Biochemist: The target is the S1 motif domain of small ribosomal subunit protein bS1 from Helicobacter pylori.

Target sequence: TEPVLGVVRQITPFGIFVKFKGIDGLVHYSEISHKGPVNPEKYYKEGDEVYVKAIAYDEEKRRLSLSIK

Starting nanobody, numbered sequentially like the target: QVQLQESGGGLVQAGDSLRLSCAASGRTSSLIDMGWFRQAPGKEREFVAGIYWNIGIRHYADFVKGRFTISRDNVKNTVYLQMNSLKPEDTAVYYCAALVDVLRGGRKVATDYWGQGTQVTVSS

Predicted starting complex, target first:
Amino acid sequence: TEPVLGVVRQITPFGIFVKFKGIDGLVHYSEISHKGPVNPEKYYKEGDEVYVKAIAYDEEKRRLSLSIK
Amino acid sequence: QVQLQESGGGLVQAGDSLRLSCAASGRTSSLIDMGWFRQAPGKEREFVAGIYWNIGIRHYADFVKGRFTISRDNVKNTVYLQMNSLKPEDTAVYYCAALVDVLRGGRKVATDYWGQGTQVTVSS
């Protein structure tokens, strides 16, 4: 899958929410490569640009599961 | 709006197993994620394992290395952490956590809820 550019919308202990082309997605903590298991609040802020890849789509929530790896 | 009740901690010896449970009650239809974090004295809280609730994708921290398994019971809204081959460095308070969509002013805001924690102590 090809990475696409998204923008961080919210940071949580489980990971970060990223939006691209009107679609919301969650980059789960374990899908943040070489940053390790440390709290994502230390590495990201709202407005940051990140490249992400889609892993899965939650039809009910209309939300993607994303990876930065 | 979501309450989390943990159980299953205790004192065990290196190599032993423990199973932690966490039951969610309240507004569980808005769950995004449930999982486990841990914090040892003097250290930062760290992610252990989680489940993306609607589609069941499971995530693990690298230090788990296959020793821990997260699972769920959708009927009971309960998440489990099976911890095998425990080591003294696994000693920590283990917290159940949930991420939930909450409406604030007509906008969904992801909100984290936490249990009170359960102590796991692994002696050598």
């Amino acid at each position: 899958t090809e990475p696409v550019l998204g923008v961080v919308r919210q940071i949580t202990p489980f990971g970060i929410f990223v939006k691209f082309k009107g679609i919301d997605g969650l980059v789960h903590y374990s899908e943040i490569s070489h940053k390790g298991p440390v709290n994502p609040e230390k590495y990201y802020k709202e407005g940051d640009e990140v490249y992400v890849k889609a892993i899965a789509y939650d039809e009910e929530k209309r939300r993607l599961s994303l990876s930065i790896k | 709006q979501v309450q989390l009740q943990e159980s299953g901690g205790g004192l065990v010896q290196a190599g032993d197993s423990l199973r932690l449970s966490c039951a969610a009650s309240g507004r569980t239809s808005s769950l995004i994620d449930m999982g486990w974090f841990r914090q040892a004295p003097g250290k930062e809280r760290e992610f252990v394992a989680g489940i993306y609730w609607n589609i069941g994708i499971r995530h693990y921290a690298d230090f788990v290395k296959g020793r821990f398994t997260i699972s769920r019971d959708n009927v009971k809204n309960t998440v489990y952490l099976q911890m095998n081959s425990l080591k003294p460095e696994d000693t920590a308070v283990y917290y159940c956590a949930a991420l939930v969509d909450v409406l604030r002013g007509g906008r969904k805001v992801a909100t984290d809820y936490w249990g009170q924690g359960t102590q796991v102590t692994v002696s050598s």

Structural biologist: All the structures and binding effects here are computed, and only experiments could confirm them.

Biochemist: The first trial puts isoleucine in place of the binder's Leu31, a CDR1 residue that only grazes target Lys61. What happens?

Structural biologist: Predicted binding is essentially unchanged. Isoleucine grazes Lys61 too, so the starting design remains the incumbent, the best so far.

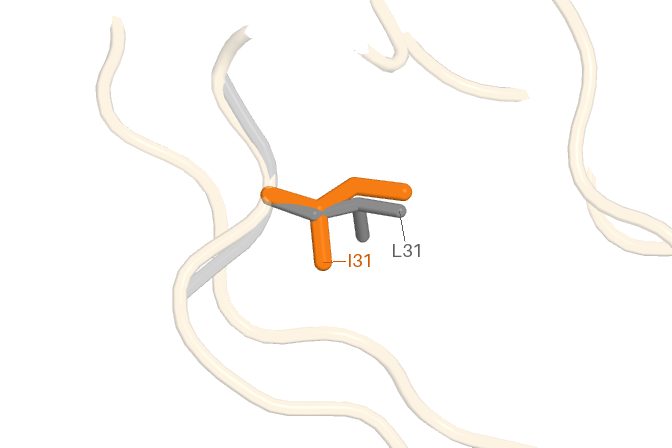
Isoleucine in place of Leu31, with no target residue near enough to draw; close-ups show old side chains gray, new ones orange and target residues blue. Throughout, dashed lines are the polar contacts of just the one model drawn; some don't hold up in repeat predictions, and the text doesn't count them.

Biochemist: What about glycine in place of Asp33 in CDR1, with lysine in place of Leu99 in CDR3? Asp33 rests against target Phe14 and hydrogen-bonds to His28, while Leu99 contacts the target's Thr12, Phe14 and Phe17.

Structural biologist: The pair is predicted to impair binding severely, and no reliable pose emerges. Losing the hydrogen bond or putting a charge among aromatic rings could each be responsible.

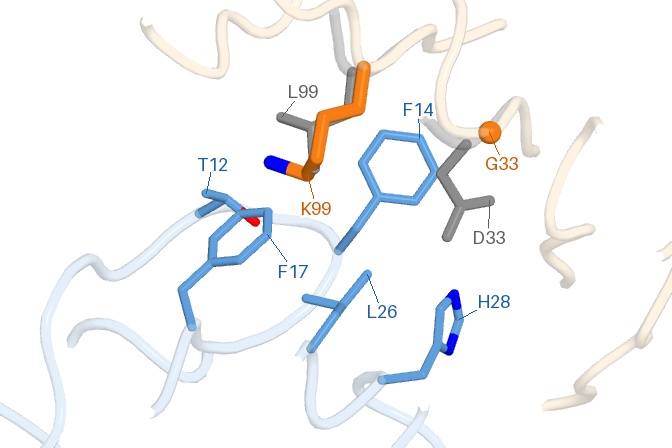
Lysine at 99 and glycine at 33, overlaid on the incumbent's pose near target Phe14, Phe17 and His28.

Biochemist: Next is tyrosine in place of His59 in CDR2, with leucine in place of Val109 in CDR3. His59 lies against target His28 and Ser30, hydrogen-bonding to the serine; Val109 skims target Gln10.

Structural biologist: Binding is predicted to stay about level, so neither is kept. Tyrosine retains the packing without the hydrogen bond, and leucine still only skims Gln10.

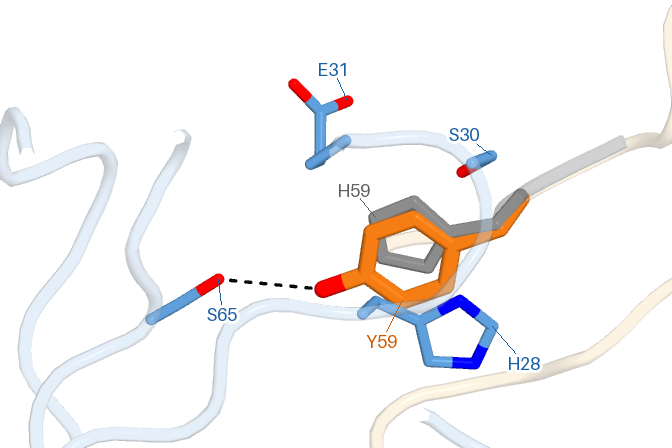
Tyrosine in place of His59, with target His28 and Ser30.

Biochemist: The binder's Tyr52, in CDR2, touches target Leu26 and Asp58 and hydrogen-bonds to the latter. How does aspartate fare in its place?

Structural biologist: It makes no appreciable predicted difference, and tyrosine stays. Aspartate sits near the like-charged Asp58, and binder Asp101 loses its salt bridge to target Lys61. New hydrogen bonds may compensate, from the binder's Leu31 backbone to Lys61 and from its His59 to target His28.

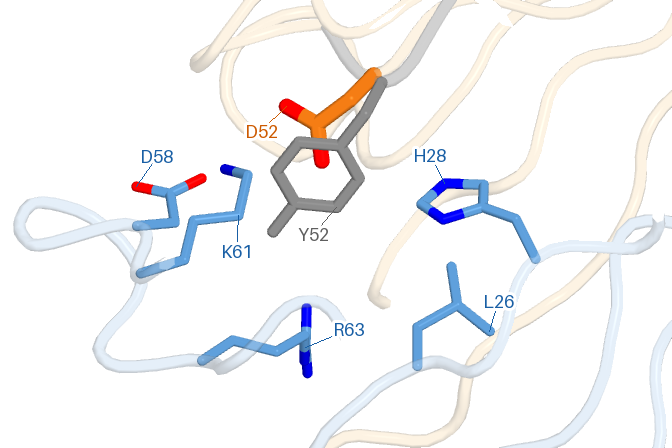
Aspartate in place of Tyr52, with target Leu26, His28 and Asp58.

Biochemist: And arginine in place of Ala98, a CDR3 residue in faint contact with target Phe14?

Structural biologist: That is predicted to impair binding drastically, leaving the complex without a trustworthy pose. The flanking binder residues, Ala97 and Leu99, both pack against Phe14, so a long, charged side chain might disturb that stretch.

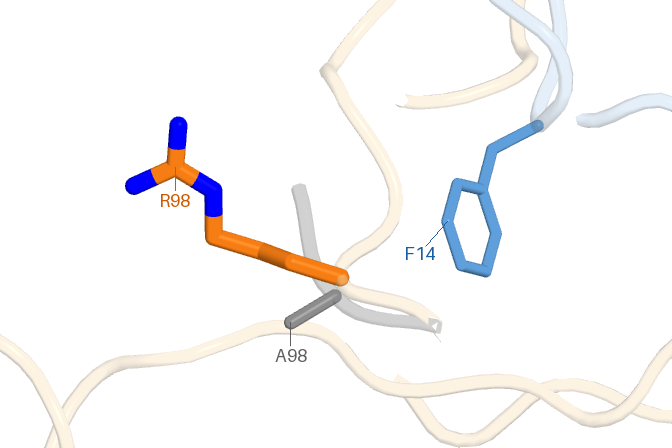
Arginine in place of Ala98, overlaid on the incumbent's pose beside target Phe14.

Biochemist: Suppose we take isoleucine in place of that same Ala98, plus proline in place of Asp101, which forms CDR3 salt bridges with target Lys61 and Arg63.

Structural biologist: Together they are predicted to impair binding greatly, again with no dependable pose. Position 98 may lack room for anything large, but proline also removes the charge and constrains the backbone, so the cause is unresolved.

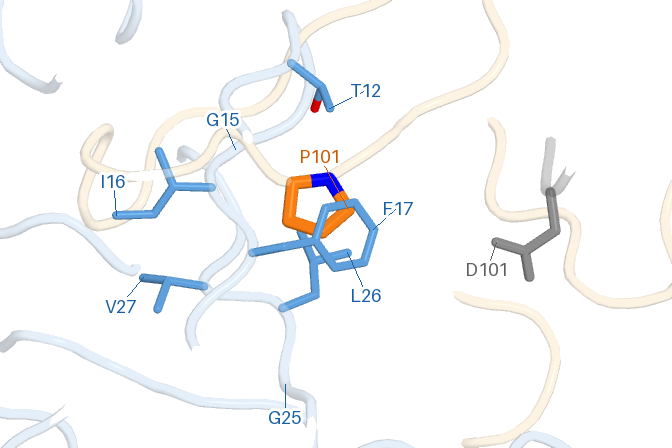
Proline in place of Asp101, overlaid on the incumbent's pose, with target residues including Phe17 and Leu26.

Biochemist: Now glutamate in place of Tyr52, the binder's contact with target Leu26 and Asp58, comes with leucine in place of Asp112, which sits in CDR3 against target Pro13.

Structural biologist: This trial is predicted to improve binding, and it becomes the incumbent. Glu52 hydrogen-bonds to target Ser65, and Leu112 covers both Pro13 and Phe14. Binder Lys108 gains a hydrogen bond to the target's Lys61 backbone, though Asp101 loses its bridge to that lysine. Leucine plausibly suits the nonpolar patch better than a carboxylate, but neither substitution is tested alone.

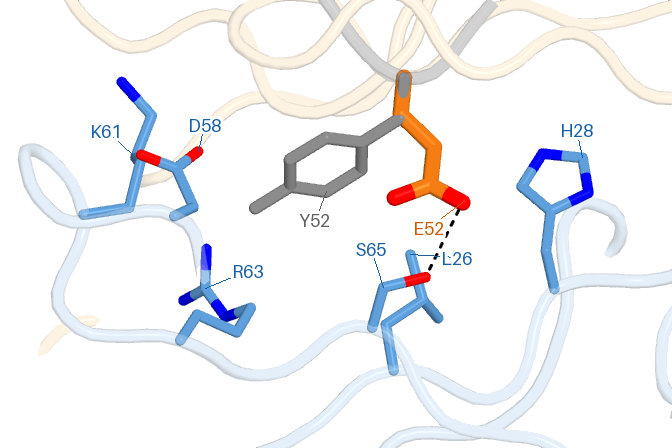
Glutamate in place of Tyr52, with target Leu26, Asp58 and Ser65.

Biochemist: Besides that backbone hydrogen bond, Lys108 in CDR3 lies near the like-charged target Arg63. What does tryptophan do in its place?

Structural biologist: It is predicted to impair binding, so lysine stays. Tryptophan makes no lasting target contact in this design, apparently giving up the hydrogen bond with nothing to replace it.

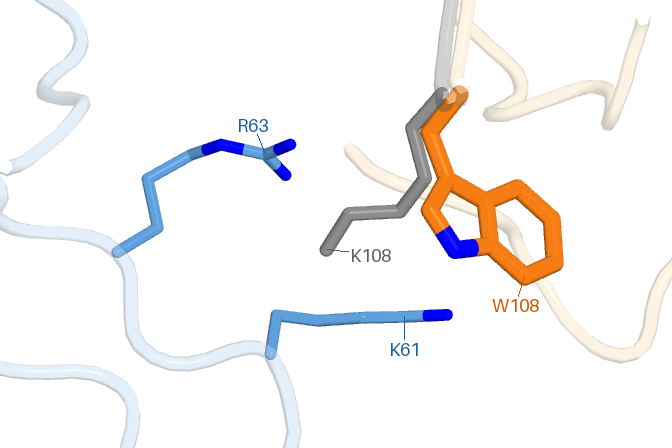
Tryptophan in place of Lys108, with target Lys61 and Arg63.

Biochemist: Consider phenylalanine in place of Leu31, whose backbone now hydrogen-bonds to target Lys61, and asparagine in place of Ala110. That CDR3 alanine touches target Phe17 and makes a backbone hydrogen bond to Gln10.

Structural biologist: The combination is predicted to impair binding. Asn110 preserves alanine's contacts and adds packing on Gln10, while Phe31 merely brushes Lys61. The lost hydrogen bond at 31 could matter, as could a polar amide beside Phe17.

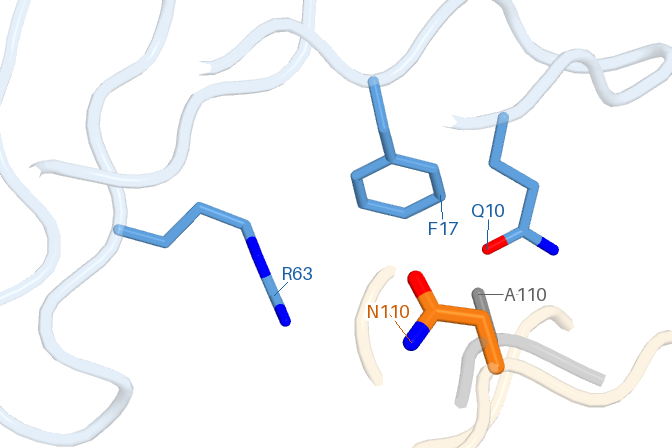
Asparagine in place of Ala110, with target Gln10, Phe17 and Arg63.

Biochemist: What of serine in place of Ile55, which leans from CDR2 onto target Asp58?

Structural biologist: Serine is predicted to improve binding and is carried forward. It has no steady target contact itself, but the interface shifts. Binder Phe47 trades target His28 for Pro37, Glu52 trades Ser65 for His28, and His59 reaches Tyr29. Removing a greasy side chain from beside a carboxylate may let the binder settle differently.

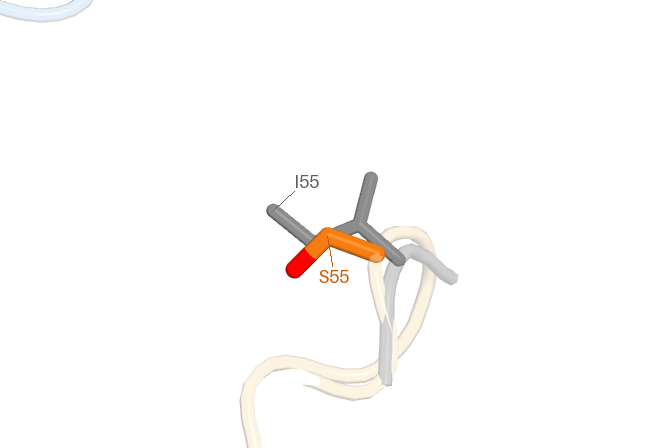
Serine in place of Ile55, with the previous binder overlaid on the new pose and no target residue near enough to draw.

Biochemist: Its CDR2 neighbor Asn54 now has only glancing contact with target Asp58 and Lys61. What about valine in its place?

Structural biologist: Valine is predicted to impair binding sharply. It grazes Lys61, and binder Phe47 comes away from target Pro37. Those contacts hardly explain so large an effect; perhaps the loop needs a backbone shape that asparagine adopts more easily than branched valine.

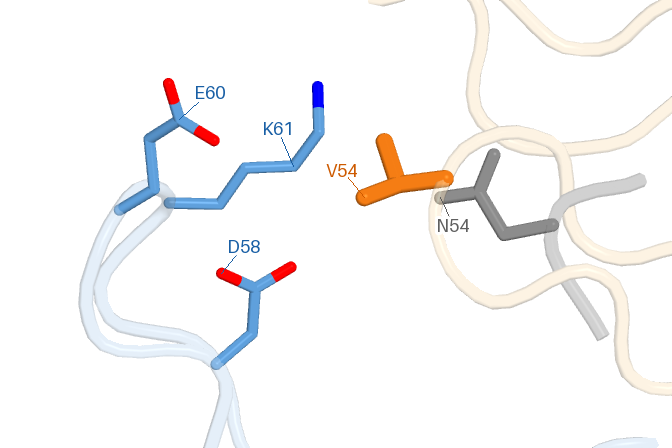
Valine in place of Asn54, with target Asp58, Glu60 and Lys61.

Biochemist: Then comes glutamine in place of Glu52, which rests on target His28, with tryptophan in place of Lys108, still bonded to the target's Lys61 backbone and close to Arg63.

Structural biologist: They are predicted to improve binding, and both join the incumbent. Gln52 stays on His28, Trp108 now lies against target Glu60 and Lys61, and binder Asp101 gains packing on Lys61. The broad ring may suit the carbon stretches of those charged side chains. Yet tryptophan alone scored as a setback earlier, so its value seems to depend on context, perhaps Gln52, Ser55 or both.

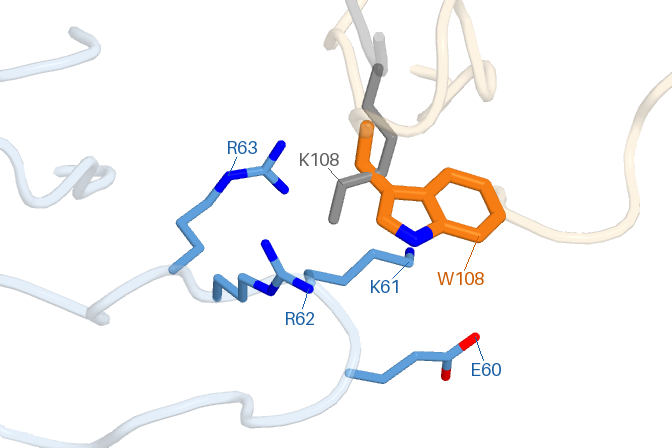
Tryptophan in place of Lys108, with target Glu60, Lys61 and Arg63.

Biochemist: How about leucine in place of Met34, a CDR1 residue at the fringe of target Phe14?

Structural biologist: Predicted binding holds steady, and methionine is retained. Leucine is just as marginal a contact, and probably fills much the same hydrophobic space.

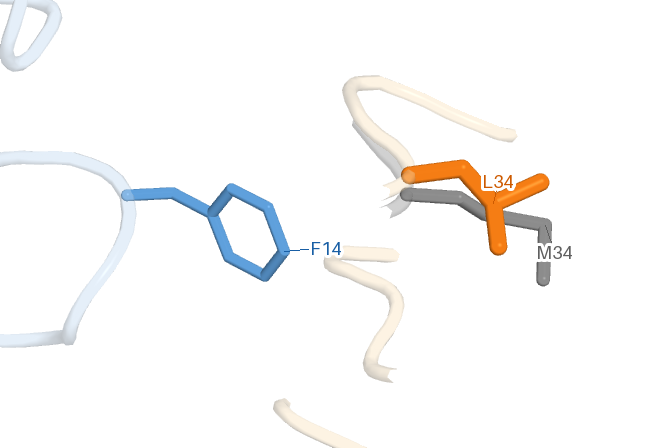
Leucine in place of Met34, beside target Phe14.

Biochemist: The binder's Leu99 currently nestles against target Phe14 and Phe17. What follows from phenylalanine in its place?

Structural biologist: The ring is predicted to impair binding, although it keeps both contacts and reaches target Leu26. The contacts don't account for that; leucine may simply fit the space better.

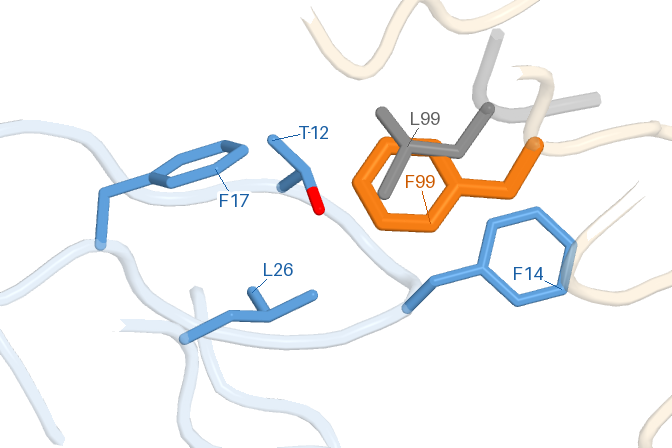
Phenylalanine in place of Leu99, with target Phe14, Phe17 and Leu26.

Biochemist: And lysine in place of Arg107, a CDR3 residue with no persistent target contact?

Structural biologist: The prediction is for much the same binding, so arginine remains. Lysine forms a salt bridge with target Asp24 but also approaches target Lys19, and attraction and repulsion may cancel.

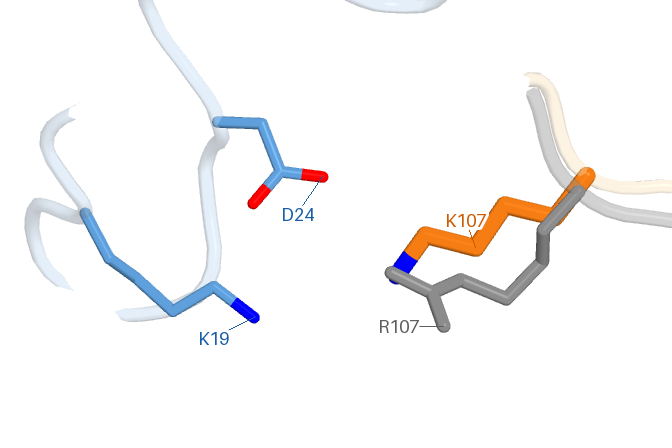
Lysine in place of Arg107, with target Lys19 and Asp24.

Biochemist: What about tryptophan in place of the binder's Leu112, which covers target Pro13 and Phe14?

Structural biologist: That substitution is predicted to impair binding. Tryptophan touches the target's Gln10, Thr12 and Pro13 but leaves Phe14, and binder Leu99 loses target Phe17. Its bulk seems to loosen the packing around both aromatic rings.

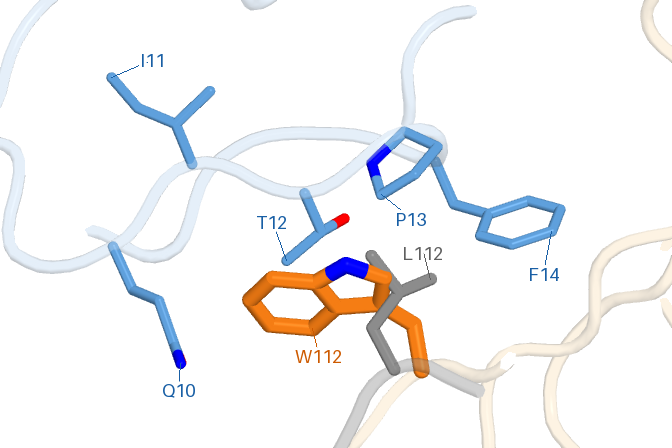
Tryptophan in place of Leu112, with target Gln10, Thr12, Pro13 and Phe14.

Biochemist: Take glutamate in place of Asp33, the binder's link to target Phe14 and His28, along with glutamate in place of Gln52, which also touches His28.

Structural biologist: No real change in binding is predicted, and the incumbent stands. Glu33 keeps the old contacts and adds a hydrogen bond to target Tyr29, while Glu52 remains on His28. Either both are tolerated or one offsets the other.

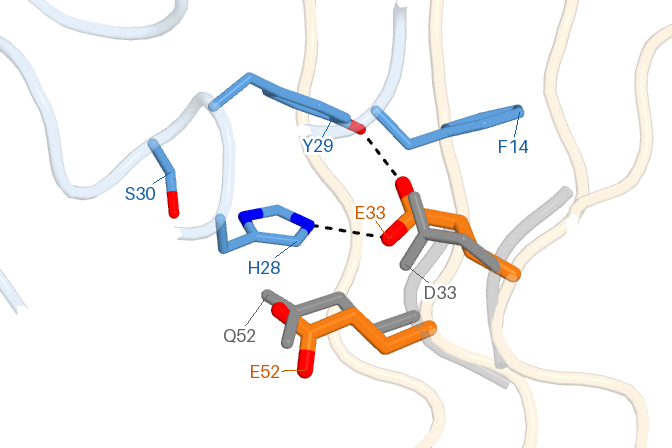
Glutamates in place of Asp33 and Gln52, with target Phe14, His28 and Tyr29.

Biochemist: Next, lysine in place of Asp33 is paired with arginine in place of Leu112. Both old residues touch target Phe14, with Asp33 also bonding to His28 and Leu112 contacting Pro13.

Structural biologist: These are predicted to impair binding heavily, and the pose becomes uncertain. Lysine cannot accept a hydrogen bond as the carboxylate can, and arginine brings charge to a nonpolar patch. Either could be the cause.

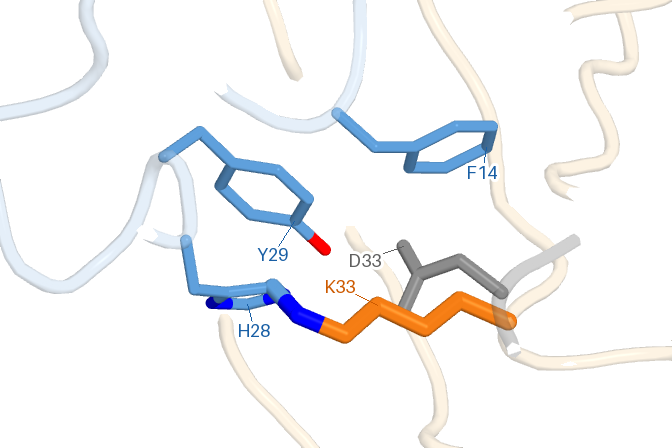
Lysine in place of Asp33, with target Phe14, His28 and Tyr29.

Biochemist: What about serine in place of Met34, at the edge of target Phe14, with histidine in place of Asp101, which again bridges target Lys61 and Arg63?

Structural biologist: This pair is predicted to impair binding by a wide margin. Ser34 still grazes Phe14, and His101 touches both basic residues but forms no salt bridge. Losing that attraction is a plausible reason, though serine could also leave a cavity within the nanobody.

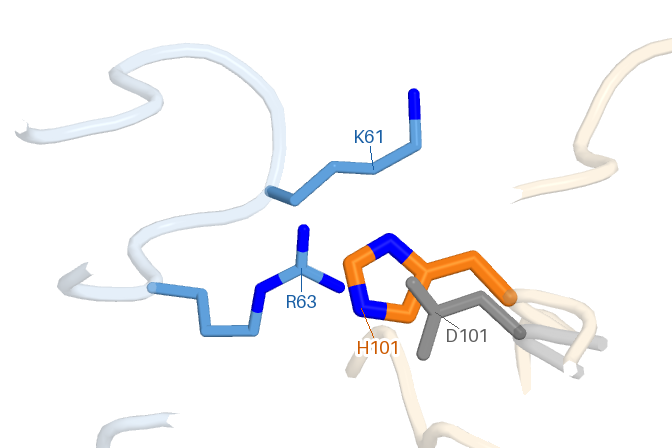
Histidine in place of Asp101, with target Lys61 and Arg63.

Biochemist: Which design comes out best overall?

Structural biologist: The one with glutamine in place of Tyr52, serine in place of Ile55, tryptophan in place of Lys108 and leucine in place of Asp112. Its modelled interface is confident, and it is predicted to bind far better than the start.

Its sequence: QVQLQESGGGLVQAGDSLRLSCAASGRTSSLIDMGWFRQAPGKEREFVAGIQWNSGIRHYADFVKGRFTISRDNVKNTVYLQMNSLKPEDTAVYYCAALVDVLRGGRWVATLYWGQGTQVTVSS

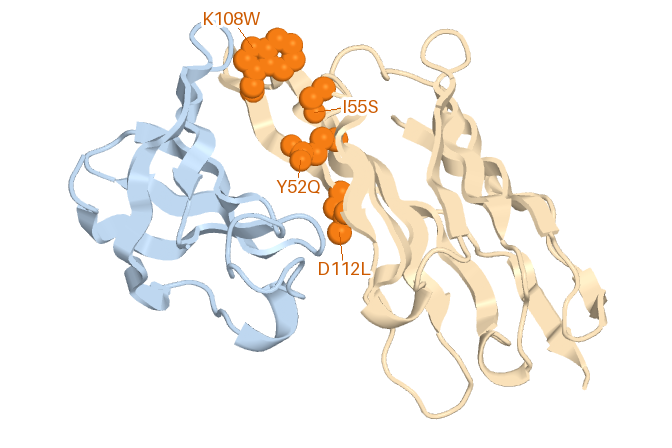
The whole final complex, with the target pale blue, the binder pale orange and side chains that differ from the start as orange spheres.

Biochemist: So what does this target want from a binder?

Structural biologist: The predictions favor close nonpolar cover of the target's Pro13, Phe14 and Phe17, supplied by binder Phe37, Ala97, Leu99, Ala110, Leu112 and Trp114. At 99 and 112, leucine is preferred to the larger aromatics tried.

Around that patch they favor acidic binder residues: aspartate or possibly glutamate at 33 for target His28, and Asp101 for target Lys61 and Arg63. Framework Glu44 pairs with target Lys42, though it is never varied. Binder Phe47 and His59 lie over the target's Tyr29 and Pro37, and Gln52 meets His28. Small, polar serine suits binder position 55, while Trp108 against target Glu60 and Lys61 appears useful only in the later context.

They argue against valine at binder position 54 and bulk at 98. Removing the acid at 33 or 101, or placing positive charge at 99 or 112, also looks risky, although that evidence comes entirely from paired substitutions.